# Fitting an antibody Fv to an archaeal toxin-family protein

The target is a cytotoxic translational repressor of a toxin-antitoxin stability system, from Archaea.

Target sequence (possibly one domain of the protein): MSYNVLIAADAREYVSVLDEKSTRIVKENLRKLADDPYPRPKSGSGDQEKVVVDGEEIYRLHIGRTHTAFYDVLEGENEVRVVEIMDIDEAHRRYD

Starting binder, an antibody Fv with VH and VL each numbered sequentially from its first residue: VH: EVQLQESGPSLVKPSQTLSLTCSVTGDSDSKLTVSWIRKFPGNKLEYMGYIDAKGEPGYHPSLKSRISITRDTSKNQHYLQLSSVTTEDTATYYCANTKKGYWGEGTLVTVSA VL: DIVLTQSPATLSVTPGDSVSLSCRASQSVGFYRHWYQQKSHESPRLLIKYITTLASGIPSRFSGSGSGTDFTLSINSVETEDFGMYFCQQSYMDDITFGGGTKLEIK

Computed backbone of the complex, before any changes:
């Protein structure tokens, strides 16, 4: 049930320059991926979604309307790999 | 503007510790993640490791037993130590922030008896 | 380690030619694929980040593309200042690696 959440260097760099409140919010939200990293089908939108970039599936997590985390789920390794975090405006420019 | 500059000895004997300094200007808040990369003869690049803005390092597994990356925020300097060097460690060493594209000029370190 | 294999090792061209440099990753790295240029006696210079995005100050004759584990740097109408080494890089997680390089040289 629980996954090991690994945070890549790019994501650590993003967090390292946040204030203490934002750091806590981001870390709390990332920790939730350990229990439930998959989007849940519901009517309406949720915090997590699957996206396809360059033919590869990746997931994103919206945090506090300001941050977006991009992550992979590796079932064979029981891992969630948080590859990058960016602000929502940058995420829009890059993926939307 | 952010500038990075490597310094240290150009010649190191086998079995000794290679010690290099990266001086950073234009980053007064010490928020920059600094990575170390080396280029071997033959133009092969190897990522060695980094230290983030909170002072936490990460190392390439092949170097983990020999490498130490540290910093002094009061001097805006970052340090690379590579122990037990051999001639195979001869390379040009760079400090950089690869995500933002900031690179030092590089310093050639020759390991020779 | 994720291995990046660049081809060709050397590409000899005349200024004005258009060229493509290839990089193949040993496994998928998503869009965390980048290109660097390094001229003699200079530090590496970021050209393309995230497959297709030009880095600041890079001329539009450079472009990137990618599919699956393959990605490509294209130079439309090579200029004399473009000769040098080109490296691909991936930054997926903490396993950051570079390709072996392609030398672009004058014919």
């Amino acid at each position: 049930m629980s996954y090991n959440v690994l945070i890549a260097a790019d994501a650590r760099e993003y967090v390292s320059v946040l204030d203490e409140k934002s750091t806590r919010i981001v870390k709390e939200n990332l920790r939730k991926l350990a229990d439930d990293p998959y989007p849940r089908p519901k009517s309406g939108s949720g915090d997590q979604e699957k996206v396809v970039v360059d033919g590869e599936e990746i997931y994103r997590l919206h945090i506090g309307r300001t941050h977006t985390a991009f992550y992979d789920v590796l079932e064979g390794e029981n891992e969630v790999r948080v590859v990058e975090i960016m602000d929502i405006d940058e995420a829009h420019r890059r993926y939307d | 503007e952010v500038q990075l500059q490597e310094s240290g000895p150009s010649l190191v004997k086998p079995s000794q510790t290679l010690s290099l300094t990266c001086s950073v200007t234009g980053d007064s808040d010490s928020k920059l993640t600094v990575s170390w990369i080396r280029k071997f003869p033959g133009n092969k690049l190897e990522y060695m490791g980094y230290i983030d803005a909170k002072g936490e390092p990460g190392y390439h597994p092949s170097l983990k037993s020999r490498i130490s990356i540290t910093r002094d925020t009061s001097k805006n300097q970052h340090y690379l130590q590579l122990s037990s060097v051999t001639t195979e460690d001869t390379a040009t060493y760079y400090c950089a922030n690869t995500k933002k594209g900031y690179w030092g000029e590089g310093t050639l370190v020759t390991v020779s008896a | 380690d994720i291995v990046l294999t660049q081809s060709p090792a050397t590409l000899s061209v005349t200024p004005g030619d258009s060229v493509s440099l290839s990089c193949r990753a040993s496994q998928s790295v998503g869009f965390y694929r980048h290109w660097y240029q390094q001229k003699s006696h200079e530090s590496p210079r970021l050209l393309i980040k995230y497959i297709t995005t030009l880095a600041s100050g890079i001329p539009s004759r450079f472009s990137g593309s990618g599919s699956g584990t393959d990605f490509t740097l294209s130079i439309n109408s090579v200029e004399t200042e473009d000769f040098g080494m080109y490296f691909c890089q991936q930054s997926y997680m903490d396993d950051i690696t570079f390709g072996g390089g392609t030398k672009l040289e004058i014919k």

Every structure here, and every gain, loss or tie in binding, is a computed estimate, not a measurement.

## CDR-L3 and CDR-L1 on the target's strands

Here's what VL M93T does to this binder: it lowers predicted affinity, so the starting design stays the current lead. Met93, in CDR-L3, lies against target Leu6, Ala8, Arg81 and Val83. Thr93 is not placed reliably enough to compare contacts, but a shorter, more polar side chain probably fills this largely greasy patch less well.

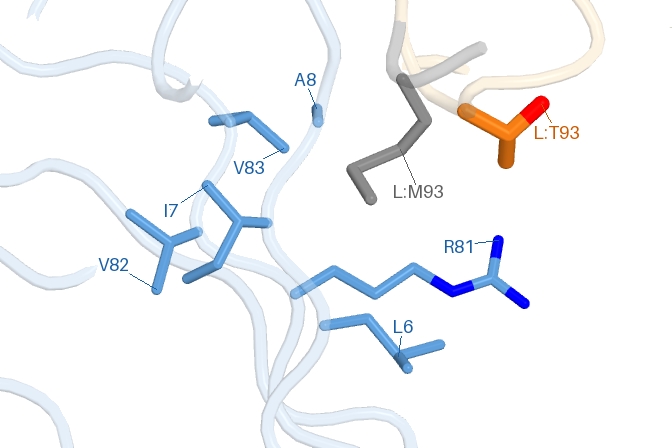
Close-up of VL M93T, old side chain gray and new one orange, with target Leu6, Ile7, Ala8, Arg81, Val82 and Val83 in blue. Each close-up shows one of several predicted models, with close polar atoms joined by dashes; the description keeps to bonds found in a majority of the models.

VL G30I on the binder: predicted binding is up against the current lead, and the edit is carried forward. Gly30, in CDR-L1, makes only slight contact with target Glu56. Ile30 packs against Glu56 and Ile58, and neighboring VL Phe31 also reaches Ile58. The likely reason is the added hydrophobic surface, which glycine lacks.

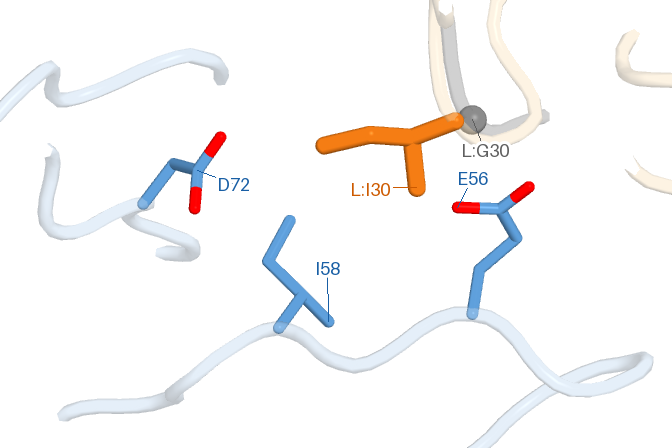
Close-up of VL G30I with target Glu56, Ile58 and Asp72.

## CDR-H2 at the Ser16 helix

For the VH K54R variant, predicted affinity for the target rises relative to the current lead, and Arg54 is kept. Lys54, in CDR-H2, packs on target Ser16. Arg54 keeps that contact and adds side-chain hydrogen bonds to the backbone of Val15 and Ser16 and to Thr23. Arginine can form more hydrogen bonds than lysine, which plausibly accounts for the gain.

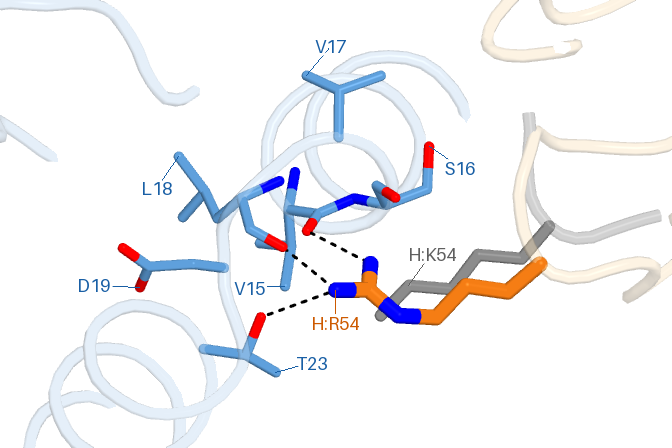
Close-up of VH K54R with target Val15, Ser16, Val17, Leu18, Asp19 and Thr23.

The variant pairing VH A53I with VL S28G is annotated as affinity-preserving, by prediction, and the current lead stands. In CDR-H2, Ile53 packs on target Ser16 just as Ala53 does. In CDR-L1, Ser28 gives up its hydrogen bond to Glu56, and Gly28 hardly meets that residue. Arg54 also loses its bonds to the helix backbone, while VL Met93 and Asp94 gain packing on Ile7 and Ala8. Gains and losses may offset, but the pair cannot show what either edit does alone.

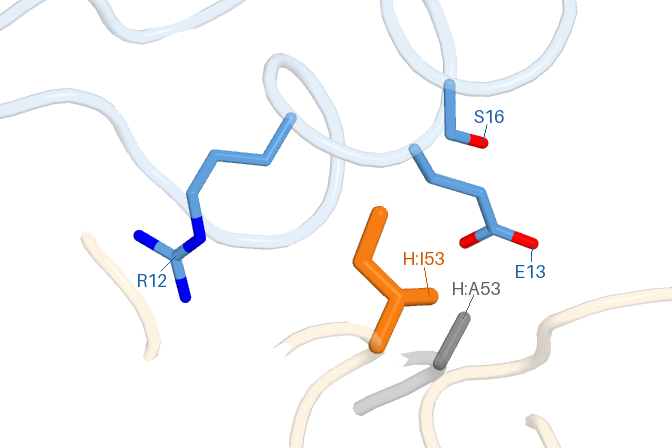
Close-up of VH A53I, the old binder laid onto the new pose, with target Arg12, Glu13 and Ser16.

## Tyr92 and Met93 in CDR-L3

Carrying VL Y92D and VL M93F, the binder is predicted to attach far less firmly than the current lead, which is retained. Tyr92 hydrogen-bonds to target Asp72 and packs on Val83, beside Met93 in its own patch. Neither new side chain has a dependable position. An acid facing Asp72 would probably be repelled, though the pair leaves the shares of blame open.

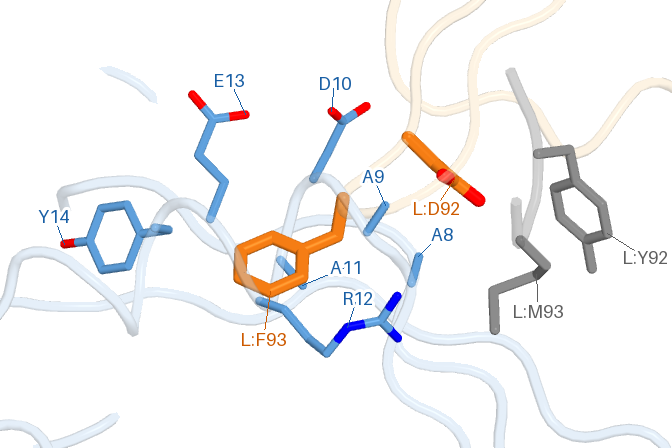
Close-up of VL M93F and VL Y92D, the variant laid onto the earlier design's pose, with target Ala8, Ala9, Asp10, Ala11, Arg12, Glu13 and Tyr14.

Here's what VL Y92F does to this binder: it lowers predicted affinity by a large margin, and Tyr92 remains in the current lead. Phenylalanine keeps the aromatic ring but has no hydroxyl, so the hydrogen bond to target Asp72 cannot form through it. That is the probable cost, although the model does not settle where Phe92 sits.

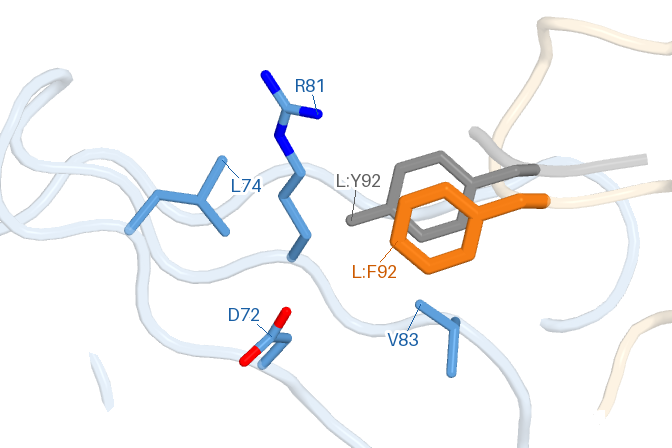
Close-up of VL Y92F with target Asp72, Leu74, Arg81 and Val83.

VL Y92L on the binder: predicted binding is down against the current lead, which does not change. Leu92 still packs on target Val83 but has no hydrogen bond to Asp72, again the likely loss. Elsewhere, the salt bridge from VH Lys99 to Glu84 disappears, while VL Tyr50 gains a hydrogen bond to Glu84. The contacts do not explain why leucine fares less badly than phenylalanine.

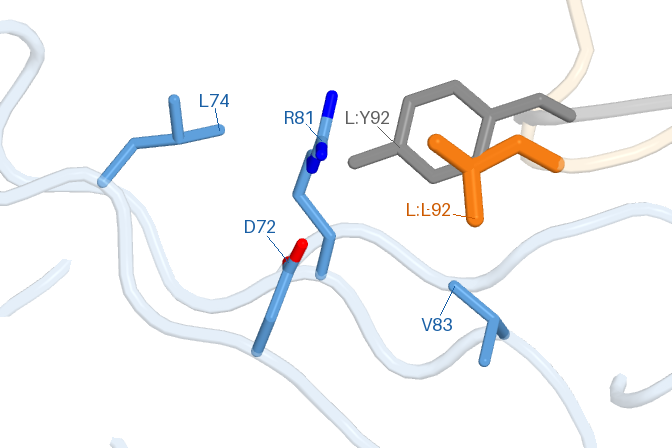
Close-up of VL Y92L with target Asp72, Leu74, Arg81 and Val83.

For the VL M93I variant, predicted affinity for the target falls relative to the current lead, so Met93 stays. Ile93 packs only on target Arg81, whereas Met93 also covers Leu6, Ala8 and Val83. Both are hydrophobic, so shape is the likelier issue: methionine is longer and unbranched.

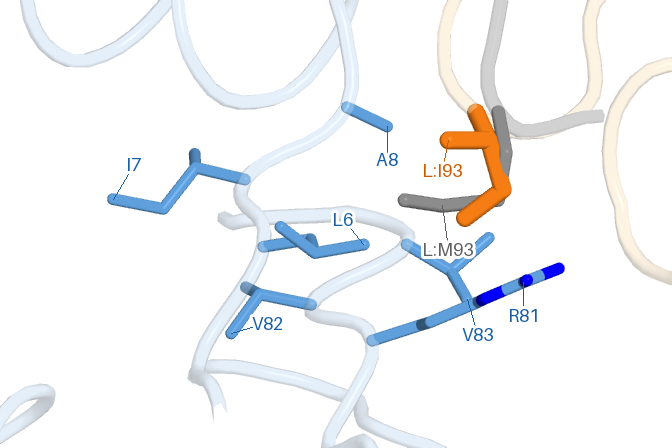
Close-up of VL M93I with target Leu6, Ile7, Ala8, Arg81, Val82 and Val83.

## CDR-H1, CDR-L3 and CDR-H2 around the helix

Variant VH K31V is annotated as affinity-preserving, by prediction, and is not carried forward. Lys31, in CDR-H1, packs on target Val17, while Val31 has no lasting contact. Nearby, VH Asp52 gains a salt bridge with Arg12, but Arg54 loses its bonds to the helix backbone and comes close to Arg12, a like charge. This mixture may explain the tie.

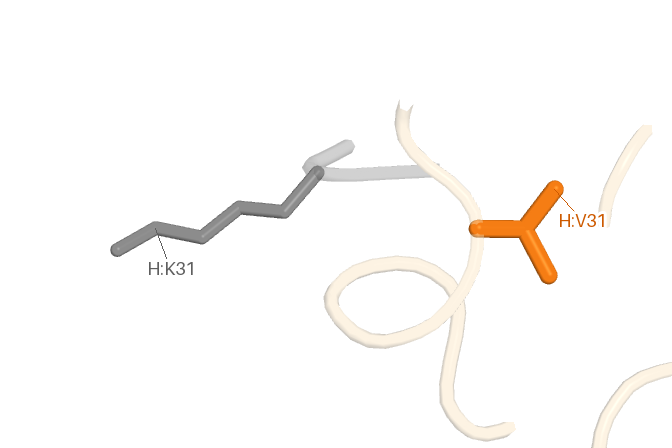
Close-up of VH K31V, the old binder laid onto the new pose, with no target residue close enough to be drawn.

Carrying VL M93Y, the binder is predicted to attach less firmly than the current lead, which keeps Met93. Tyr93 packs on target Leu6, Ile7, Ala8 and Arg81 but loses Val83. Arg54 of VH also drops its bond to the backbone of Ser16. A bulky ring with a polar hydroxyl probably suits this patch less well than methionine, despite touching much of it.

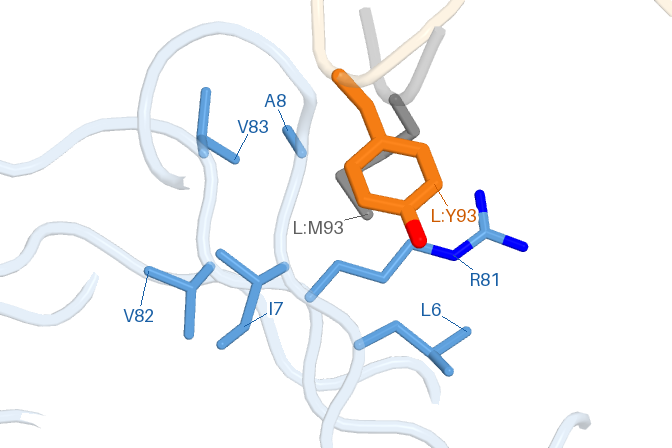
Close-up of VL M93Y with target Leu6, Ile7, Ala8, Arg81, Val82 and Val83.

Here's what VH A53I with VL S91N does to this binder: it raises predicted affinity, and both edits join the current lead. Ile53 packs on target Ser16, as Ala53 did, and Asn91 in CDR-L3 keeps the hydrogen bond Ser91 made to Asp10. VH Asp52 gains a salt bridge with Arg12 and VH Lys99 packs on Asp10, although Arg54 loses its backbone bonds. The new salt bridge may help, but the gain cannot be assigned to either edit.

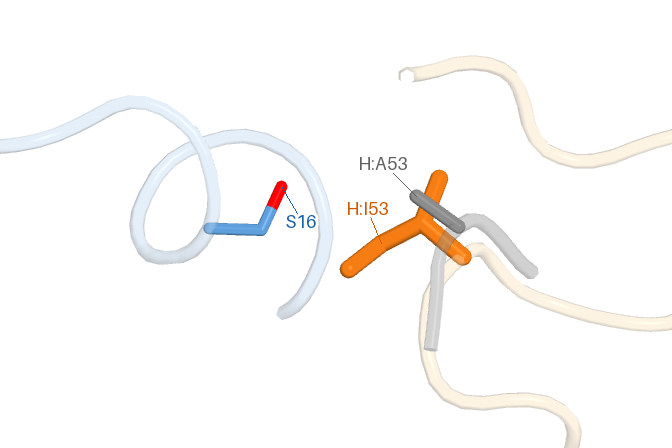
Close-up of VH A53I, the old binder laid onto the new pose, with target Ser16.

## CDR-L1 residue 31 and CDR-H1

VH N97H with VL F31S on the binder: predicted binding is far down against the current lead, which stands. In CDR-H3, residue 97 only grazes target Glu13 before and after. In CDR-L1, Phe31 packs on Val53, Phe70, Val83, Glu84, Met86 and Arg94, and Ser31 holds none of these. Losing that hydrophobic packing is the probable main cost, though the edits are not separated.

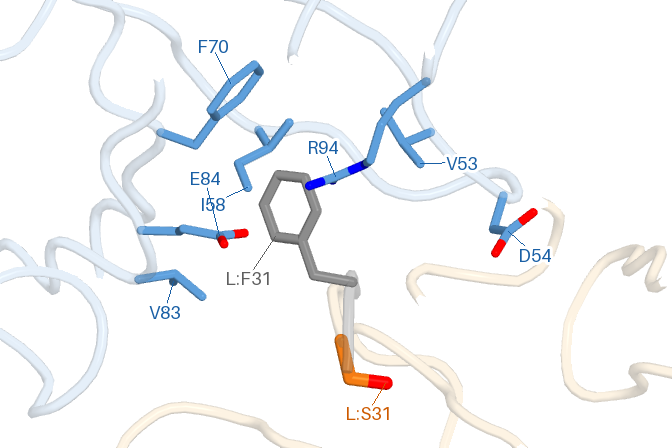
Close-up of VL F31S with target Val53, Asp54, Ile58, Phe70, Val83, Glu84 and Arg94.

For the VL F31E variant, predicted affinity for the target falls far below that of the current lead, and Phe31 is retained. Glu31 has no trustworthy placement. A negative charge is a poor match for a largely hydrophobic surface that also includes Glu84, which likely explains the drop.

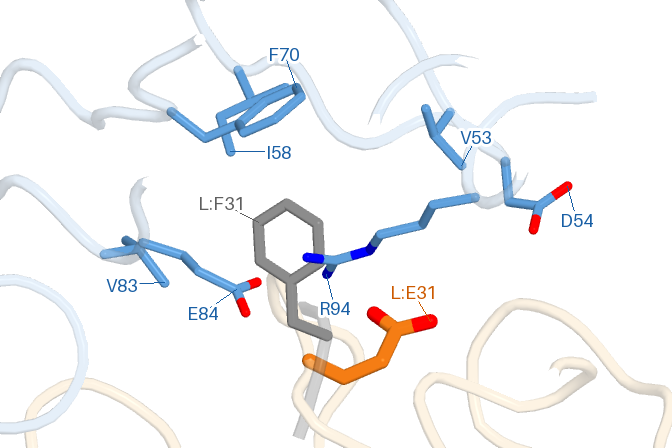
Close-up of VL F31E with target Val53, Asp54, Ile58, Phe70, Val83, Glu84 and Arg94.

The variant with VL I30L and VL Y92N is annotated as strongly affinity-lowering, by prediction, and the current lead is unchanged. Leu30 packs on target Glu56 and Asp72 but leaves Val53 and Ile58, which Ile30 covered. Asn92 makes no stable contact, so Tyr92's hydrogen bond to Asp72 is gone. That loss probably matters, but the share due to Leu30 is unknown.

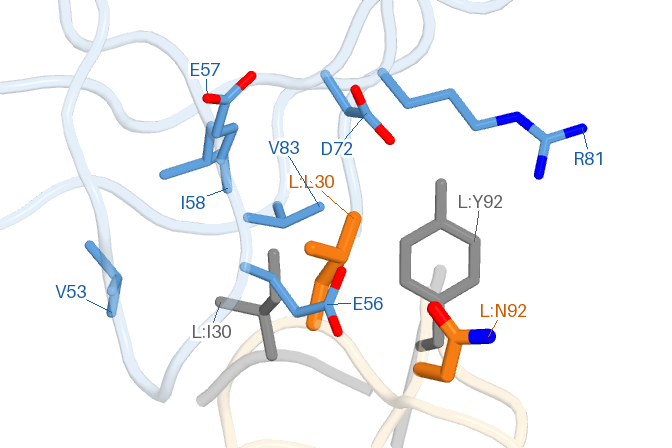
Close-up of VL I30L and VL Y92N with target Val53, Glu56, Glu57, Ile58, Asp72, Arg81 and Val83.

Carrying VH T33Y and VL F31W, the binder is predicted to attach far less firmly than the current lead, which is kept. Tyr33 packs on target Glu13 where Thr33 hydrogen-bonded to it. Trp31 retains much of Phe31's packing, adds Ile58 and hydrogen-bonds to Glu84, yet the salt bridge between VH Lys99 and Glu84 is lost. Extra bulk may disturb the fit, but the contacts do not account for so large a fall.

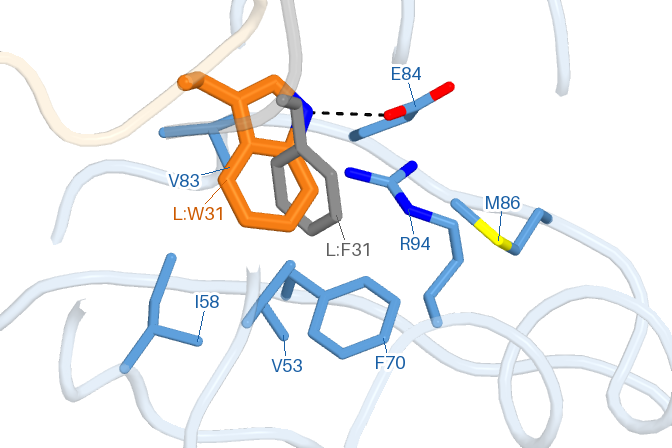
Close-up of VL F31W with target Val53, Ile58, Phe70, Val83, Glu84, Met86 and Arg94.

Here's what VH K31Y with VH T33D does to this binder: it lowers predicted affinity, and neither edit is adopted. Lys31 only brushes target Glu13 and Ser16, and Tyr31 has no settled contact. Asp33 replaces Thr33's hydrogen bond to Glu13 with a nearby like charge. Repulsion there is the likelier cause, though the edits were made together.

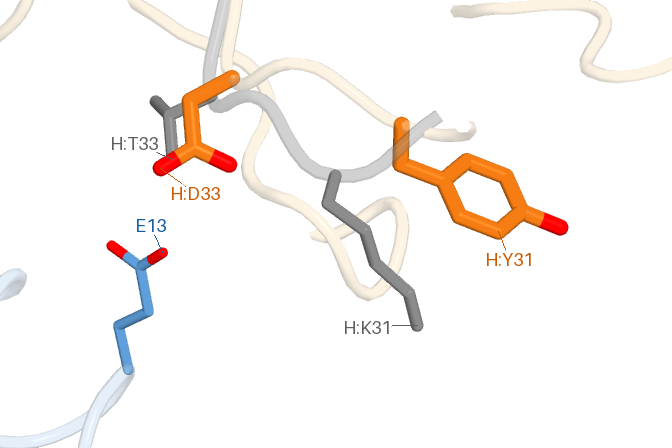
Close-up of VH T33D and VH K31Y, the old binder laid onto the new pose, with target Glu13.

VH L32I with VL F31V on the binder: predicted binding is up against the current lead, and both edits are carried forward. Ile32 has no steady contact, and Leu32 had little. Val31 packs on target Val53 and Ile58, a smaller set than Phe31's. The whole pose shifts: VH Ile53 moves from Ser16 to Val17 and makes a backbone hydrogen bond to Glu13, while Asp52 gives up its salt bridge with Arg12. A smaller hydrophobic residue may permit this arrangement, but the pair leaves the cause open.

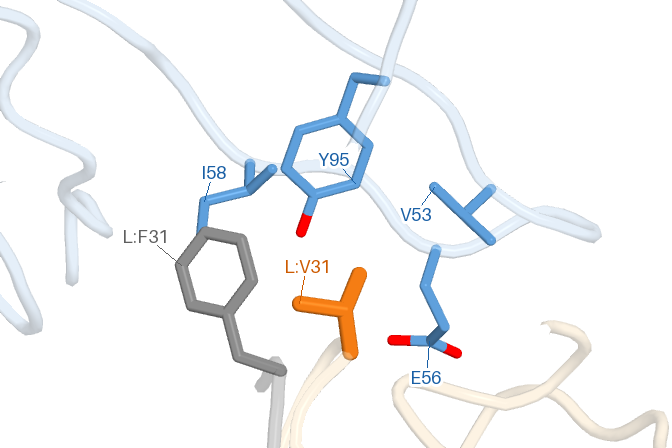
Close-up of VL F31V, the old binder laid onto the new pose, with target Val53, Glu56, Ile58 and Tyr95.

## The best design

This last variant is the overall best, with predicted binding far above the starting design. It carries VH L32I, A53I and K54R, and VL G30I, F31V and S91N.

Final binder, VH and VL: VH: EVQLQESGPSLVKPSQTLSLTCSVTGDSDSKITVSWIRKFPGNKLEYMGYIDIRGEPGYHPSLKSRISITRDTSKNQHYLQLSSVTTEDTATYYCANTKKGYWGEGTLVTVSA VL: DIVLTQSPATLSVTPGDSVSLSCRASQSVIVYRHWYQQKSHESPRLLIKYITTLASGIPSRFSGSGSGTDFTLSINSVETEDFGMYFCQQNYMDDITFGGGTKLEIK

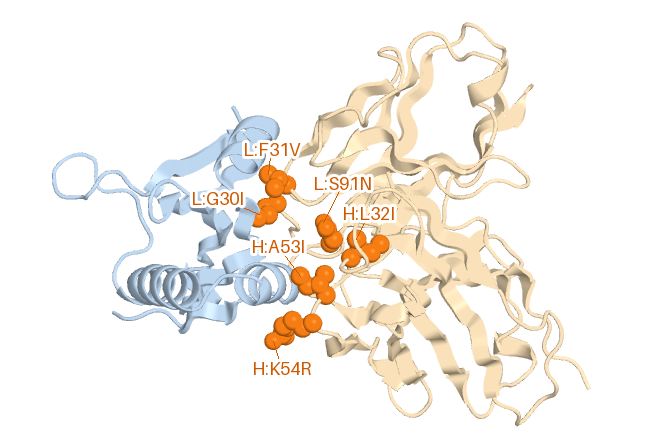
The whole final complex, target pale blue and binder pale orange, with side chains that differ from the start as orange spheres.

## What this target wants from a binder

The predictions favor a VL that covers the strands with hydrophobic side chains and a well-placed tyrosine. At VL 92, tyrosine is the choice to keep: it hydrogen-bonds to target Asp72, and every replacement tried there lowers predicted binding, including phenylalanine and leucine on their own. At VL 93, methionine suits the patch of Leu6, Ala8, Arg81 and Val83 better than threonine, isoleucine or tyrosine.

In CDR-L1, isoleucine at VL 30 is favored over glycine. At VL 31, the predictions favor a hydrophobic residue of moderate size and warn against glutamate. Serine and tryptophan also appear only in much weaker variants, and valine only in a stronger one, but each came with a second edit.

On the helix side, arginine at VH 54 is favored over lysine, although its bonds to the helix backbone are absent from the final model, where it packs on Ser16. Isoleucine at VH 53 is compatible with good predicted binding, its own contribution unproven. Thr33 of VH hydrogen-bonds to Glu13, so an acid there is best avoided. VH 31 appears tolerant, since valine changes little.

The target's acidic residues also offer partners for positive charge: in the final model, VH Lys99 forms salt bridges with Asp10 and Glu84, and VL Arg33 with Glu56. No edit tested either residue, so keeping them is a sensible inference rather than a demonstrated need.